# Stepwise editing of a nanobody against a DUF3194 protein

The target was a DUF3194 domain-containing protein from Thermoprotei. Its modelled binding site comprised β-strands, an adjoining helical surface and nearby loops.

Target sequence: MDKRVREIGIKLEELDLDKLSAILEKVEREISNYLKEKIPRKAEYDLVLCIDRNDKITLYIDLRIIGIYDDIINYDRIVGDAINVARKAFEREIRKYRKDKGFPIRS

Starting nanobody: QVQLVESGGGLVRTGGSLRLSCAASGSTRRIYWFKWYRQAPGLQREWIATINLYGETDYASSVEGRFTGSRENEETVYLYLNNLEPEDTAVYYCEVLLVYGVQSYWGQGTQVTVSS

Backbone model:
């Protein structure tokens, strides 16, 4: 399953549960908006998002599309693109809490 | 908010079997995965099994072939411990991650003691 998200070094003490919940809501909104634009209105999807916070922050994404016109629409590609939207949104939001701002190059 | 209760531990002789359970209550959300861990006295907590949302299982090499996890329903998993050895003596813990959650929850643990 293509549900993995890359590890990112972060300042855990600055990233409390309220901030993680807000990040998850933003990620959910972005992937949901993407799907509404890309799949037929009658198609349904099951989206599972969660964050596990231990020594590092991991975003889990499970997406399944239950659609019509399966012989015409490549839902596998759409799922992959949607997961990428979520990953990019997650990384964008997480970067606000990046460790060590002494890097010579800004992202 | 979520309460985890492990049960089924006890005292058993070498070669014996036990069934552990982990029951999650108070959750209004689906559980993304259950994980089993164990901790012997003086050692670090060791991951031993994962049961995911779809009932698929994964095991640490130390227990593969002897332990079997299964998902009974949305809120309950079992861990079958077979061919137990004294080295399996530990407190066994369950951890869960909720769908739409941002942290995991832990149970209080259940003691397994394997005698010679």
């Amino acid at each position: 399953m293509d549900k993995r998200v890359r590890e990112i070094g972060i300042k855990l003490e600055e990233l409390d549960l309220d901030k993680l919940s807000a990040i998850l809501e933003k990620v959910e909104r972005e992937i949901s908006n993407y799907l509404k634009e890309k799949i037929p209105r009658k198609a349904e999807y099951d989206l599972v998002l969660c964050i596990d916070r231990n020594d590092k922050i991991t975003l889990y994404i499970d997406l399944r599309i239950i659609g019509i016109y399966d012989d015409i629409i490549n839902y596998d590609r759409i799922v992959g693109d949607a997961i990428n939207v979520a990953r990019k949104a997650f990384e964008r939001e997480i970067r606000k809490y990046r460790k060590d701002k002494g890097f010579p190059i800004r992202s | 908010q979520v309460q985890l209760v492990e049960s089924g531990g006890g005292l058993v002789r070498t070669g014996g079997s036990l069934r552990l359970s982990c029951a999650a209550s108070g959750s209004t959300r689906r559980i993304y995965w259950f994980k089993w861990y164990r901790q012997a006295p003086g050692l670090q907590r060791e991951w031993i099994a994962t049961i995911n949302l779809y009932g698929e299982t994964d095991y640490a090499s130390s227990v593969e072939g002897r332990f079997t996890g299964s998902r009974e329903n949305e809120e309950t998993v079992y861990l079958y411990l077979n061919n137990l050895e004294p080295e399996d003596t530990a407190v066994y813990y369950c951890e869960v991650l909720l769908v739409y959650g941002v942290q995991s929850y832990w149970g209080q643990g259940t003691q397994v003691t394997v005698s010679s």

Residues were numbered sequentially along each chain, without an antibody numbering scheme. Initially, the binder's CDR1 faced target strand residues including V48, C50, Y60 and D62, while CDR3 ran alongside target L49 and I51 and reached L17 and L20 in the helix. All structures and outcomes were predicted by computation, and no affinity was measured.

## 1. G101E

G101E was predicted to be damaging relative to the starting design and was discarded. In CDR3, both glycine and glutamate formed a main-chain hydrogen bond with target I51, so the contacts did not explain the penalty.

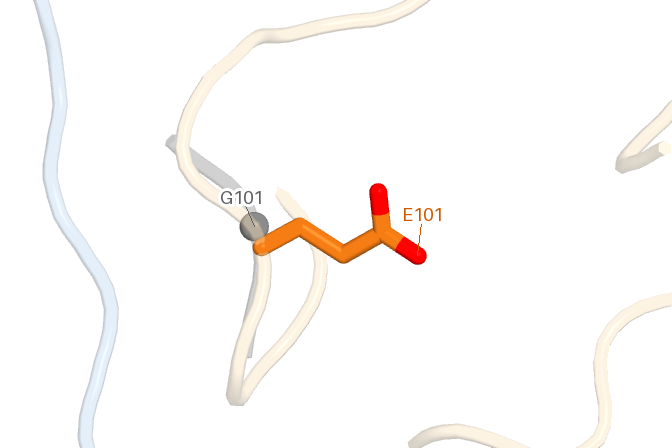
G101E, with no target residue near enough to draw; close-ups show the old side chain in gray, the new one in orange and target residues in blue. Throughout, dashed lines are the polar contacts of just the one model drawn; the text goes by what most predictions agree on, which may be fewer bonds.

## 2. L98M

L98M was computed to be neutral, and the starting design remained the running best. Either side chain at this CDR3 position only grazed target C50, suggesting little direct role at the interface.

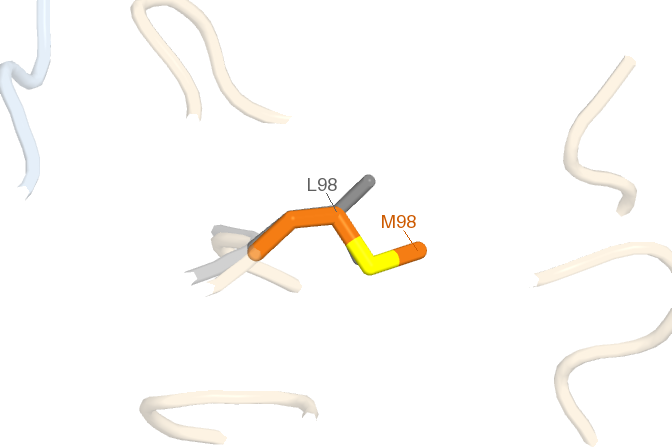
L98M, with no target residue close enough to show.

## 3. W33L

W33L was predicted to be advantageous and was carried forward. The CDR1 tryptophan had rested against target D52, whereas leucine met target Y60. Binder K35 also gained a hydrogen bond to Y60, and binder E56 a salt bridge to target R64. A compact hydrophobic group beside an aromatic ring may have fitted better than a bulky indole beside a carboxylate.

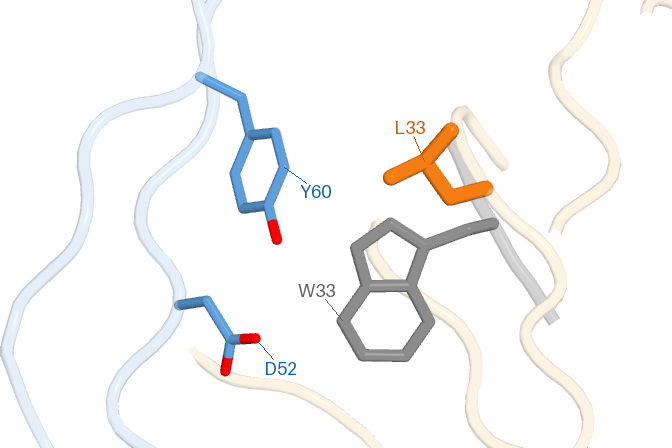
W33L with target D52 and Y60.

## 4. Y32F

Y32F was disfavored by the calculation against the new running best and was dropped. Phenylalanine preserved this CDR1 residue's packing against target V48, C50, Y60 and D62 but lost the hydrogen bond to D62. The tyrosine hydroxyl therefore appeared to matter in addition to the ring.

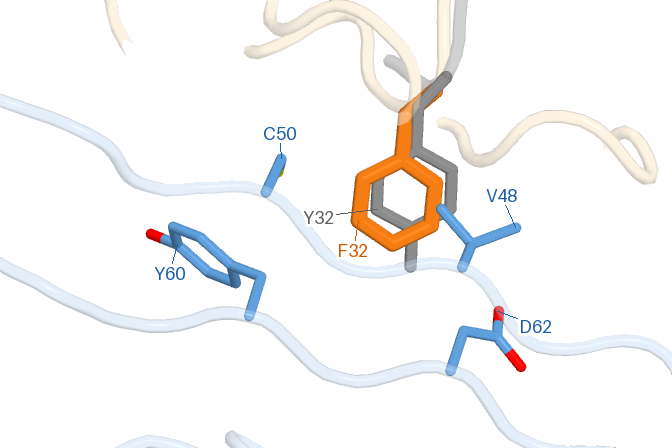
Y32F with target V48, C50, Y60 and D62.

## 5. Y32K

Y32K was predicted to be severely damaging and was rejected. The variant could not be placed reliably on the target, leaving its contacts unknown. Although lysine could in principle pair with target D62, it probably made a poor substitute for a flat ring lying across the strands.

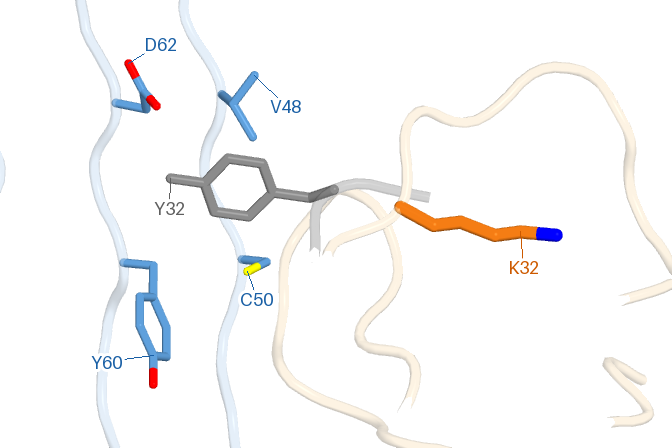
Y32K laid onto the earlier design's pose, with target V48, C50, Y60 and D62.

## 6. G101S

G101S was computed to be highly unfavorable, so glycine stayed. Its backbone hydrogen bond with target I51 gave way to marginal contact with L24, C50 and I51. Binder K35 and L97 also lost target Y60, and binder E56 lost its salt bridge to R64, suggesting that even a small side chain here shifted the wider interface.

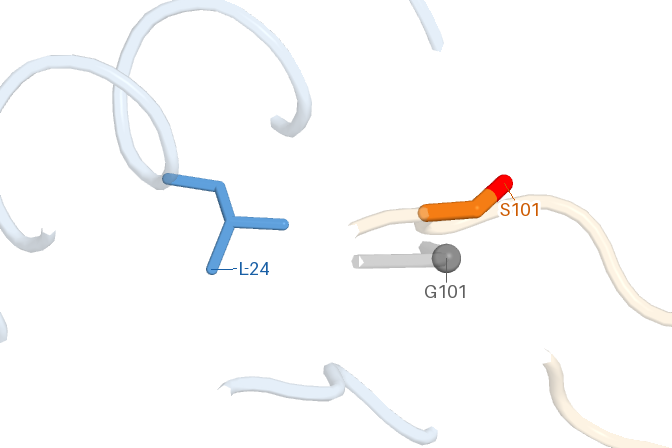
G101S beside target L24.

## 7. E56Q

The calculation disfavored E56Q, and the running best was unchanged. The CDR2 glutamate had formed a salt bridge with target R64, whereas glutamine found no stable partner. Since the two are similar in size, the missing negative charge was the likely cause.

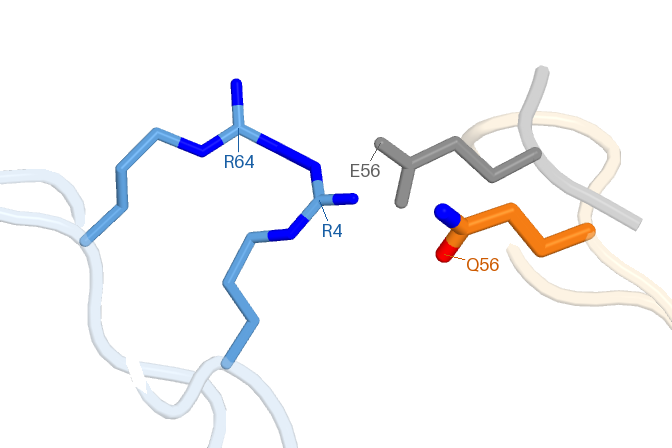
E56Q with target R4 and R64.

## 8. L98P

L98P was favored by the calculation and joined W33L in the running best. Leucine had only brushed target L49 and C50, and proline likewise skimmed C50. However, binder V99 and G101 gained main-chain hydrogen bonds with target L49, and framework Y37 gained a hydrogen bond to target N54.

In exchange, binder K35 lost its bond to target Y60, E56 its salt bridge to R64, and Y100 its bond to the L47 backbone. Proline restricts backbone rotation and may have shaped CDR3 to pair with the target strand.

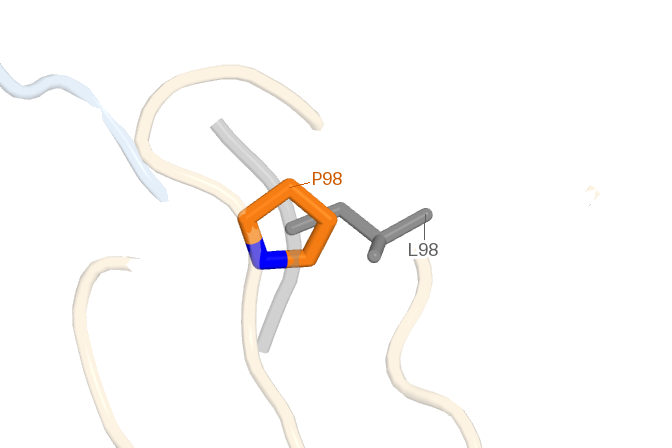
L98P, with no target residue within drawing range.

## 9. G101S

G101S, now made alongside P98, was predicted to be damaging and was not retained. Serine kept the backbone bond with target I51, but both it and binder V99 lacked those with L49. Binder Y37 and Y100 also lost target N54 and L24, respectively. New polar contacts from binder R30 and Y54 to target D46, and from K35 to Y60, apparently did not compensate.

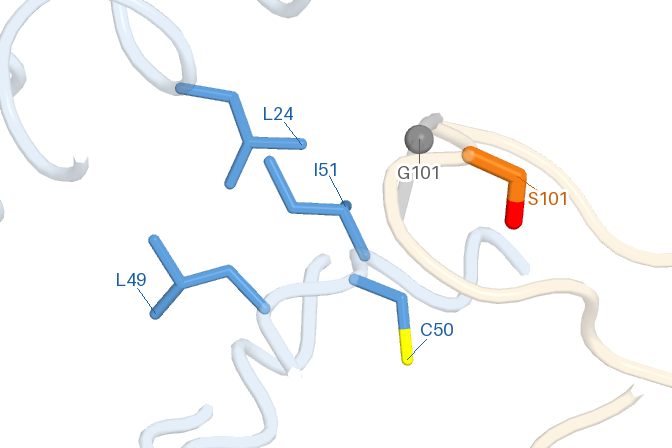
G101S with target L24, L49, C50 and I51.

## 10. L97V

L97V was computed to be unfavorable and was set aside. The shorter CDR3 side chain kept target C50 but exchanged D52 for Y60. Binder K35 lost its salt bridge to target D52, Y37 its bond to N54, and V102 its packing against I51. Contacts appeared elsewhere, including a backbone bond from binder Q103 to I51, but leucine's reach seemed to support the better arrangement.

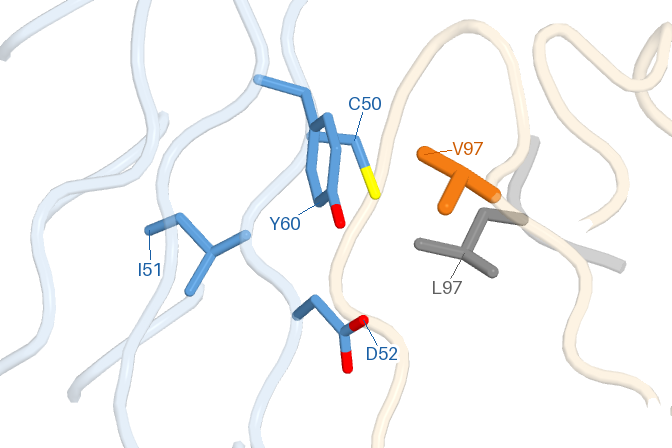
L97V with target C50, I51, D52 and Y60.

## 11. V102M

V102M was strongly disfavored by the calculation and was discarded. This CDR3 valine had nestled between target helix residues L17, L20, S21 and L24 and strand residue I51. Methionine lost L17 and I51, and backbone bonding to target L49 moved from binder V99 and G101 to Y100. Hydrophobicity alone appeared insufficient at this position.

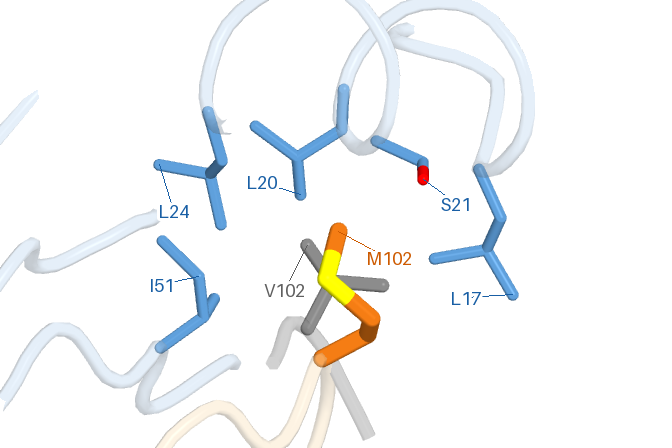
V102M with target L17, L20, S21, L24 and I51.

## 12. V99L

V99L was predicted to be damaging, and valine was kept. Leucine maintained the CDR3 backbone bond with target L49 but lost side-chain contact with V48. Valine's β-branched shape, which suits extended strands, may have matched this surface better.

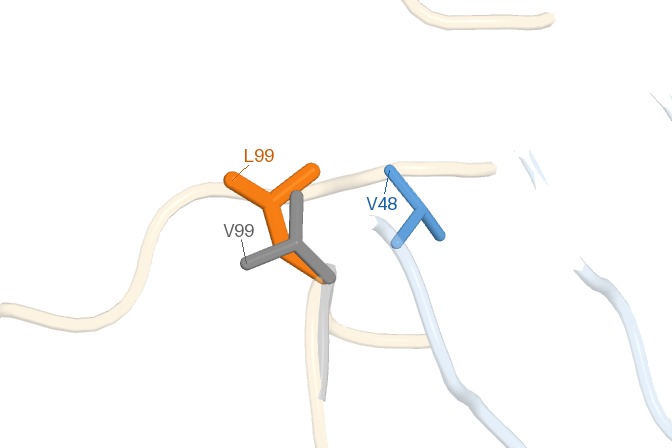
V99L beside target V48.

## 13. V102L

V102L was computed to be markedly unfavorable and was dropped. Leucine retained the target helix contacts but lost I51, while binder V99 lost its backbone bond with target L49 and Y100 its contact with L24. As with methionine, the result suggested that engaging the helix without the strand was inadequate.

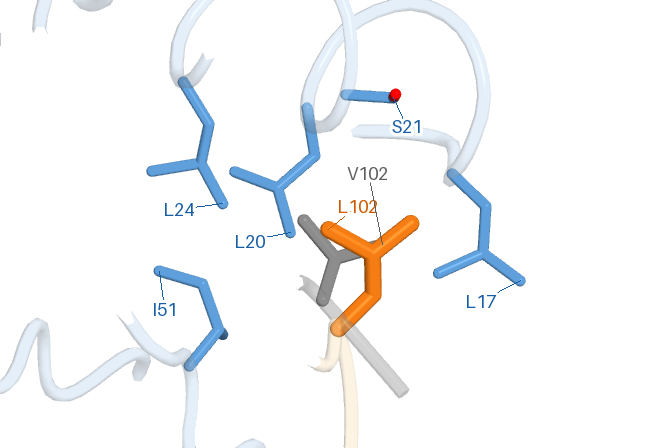
V102L with target L17, L20, S21, L24 and I51.

## 14. V102N

V102N was predicted to be severely damaging and was not adopted. Asparagine hydrogen-bonded to target S21 and the L17 backbone but gave up L24 and I51. Binder V99 and G101 also lost their bonds to target L49. The new polar interactions probably could not repay the lost packing in this largely hydrophobic patch.

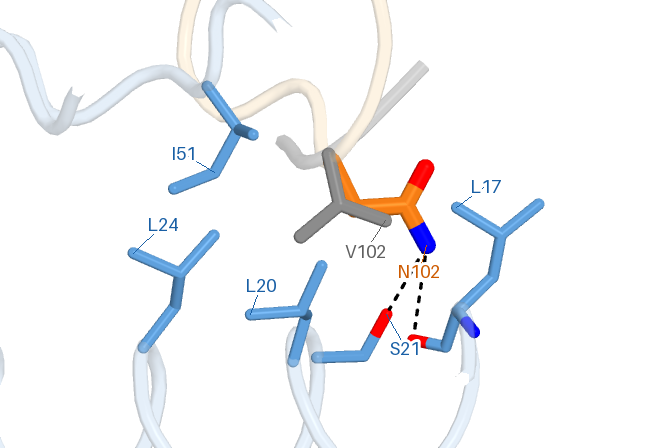
V102N with target L17, L20, S21, L24 and I51.

## 15. G101D

The calculation disfavored G101D, leaving the running best in place. Aspartate lost glycine's backbone bonds with target L49 and I51 and only grazed I51. Binder V99 lost its bond to L49 and V102 its contact with I51, although Y100 gained bonds to the target backbone. Together with the serine and glutamate results, this pointed to a need for glycine's small size or backbone freedom.

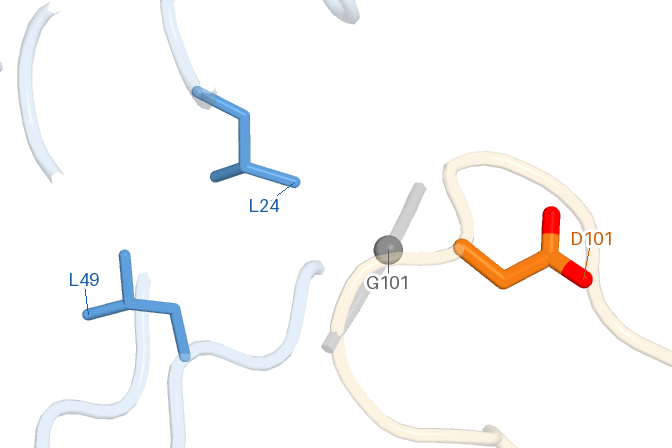
G101D with target L24 and L49.

## 16. V102Y

V102Y was predicted to be tolerated, with no clear gain, so valine remained. Tyrosine kept target L17, L20, S21 and I51, lost L24, and added packing and a backbone hydrogen bond with R53. Binder Y54 and Y100 lost packing against target R64 and L24, respectively. Tyrosine alone among the replacements here preserved I51, suggesting that this contact mattered more than size.

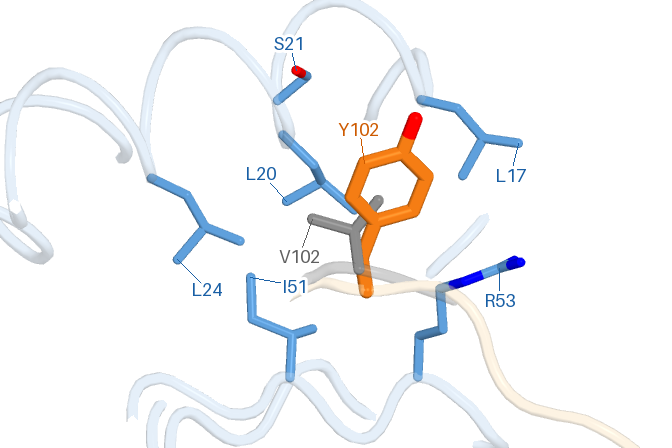
V102Y with target L17, L20, S21, L24, I51 and R53.

## Final design and target preferences

The best design overall was W33L+L98P. It was computed to be far more favorable than the start, with moderate confidence in the modelled interface.

Final nanobody: QVQLVESGGGLVRTGGSLRLSCAASGSTRRIYLFKWYRQAPGLQREWIATINLYGETDYASSVEGRFTGSRENEETVYLYLNNLEPEDTAVYYCEVLPVYGVQSYWGQGTQVTVSS

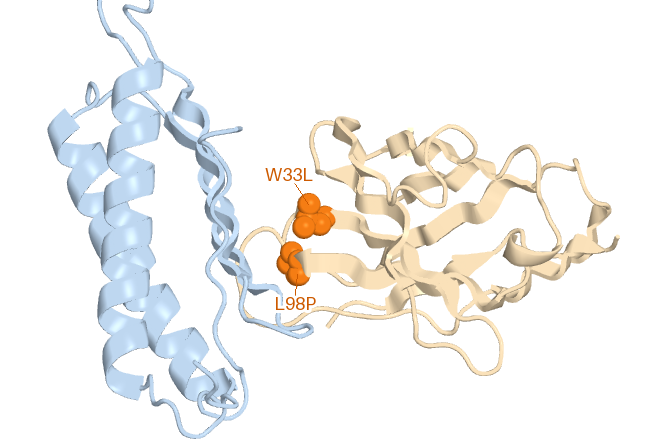
The final complex, with the target in pale blue, the binder in pale orange and the side chains changed by W33L+L98P as orange spheres.

The predictions favored a CDR3 that paired its backbone with target L49 and I51 through binder V99 and G101, apparently helped by proline at 98. Hydrophobic side chains surrounded this pairing: binder L97 against target C50, V99 against V48, Y100 against L24 and L49, and V102 between the helix and I51. In CDR1, the preferred residues were tyrosine at 32, offering both a ring and a hydroxyl for target D62, and leucine at 33 beside target Y60. Glutamate was preferred to glutamine at binder position 56, which finally paired with target R4. Binder K35, Y37 and Y54 added polar contacts but, like Y100, were never varied.

The predictions argued against adding a side chain at 101, removing the ring or hydroxyl at 32, shortening L97, lengthening V99, or placing at 102 a residue that gave up contact with target I51.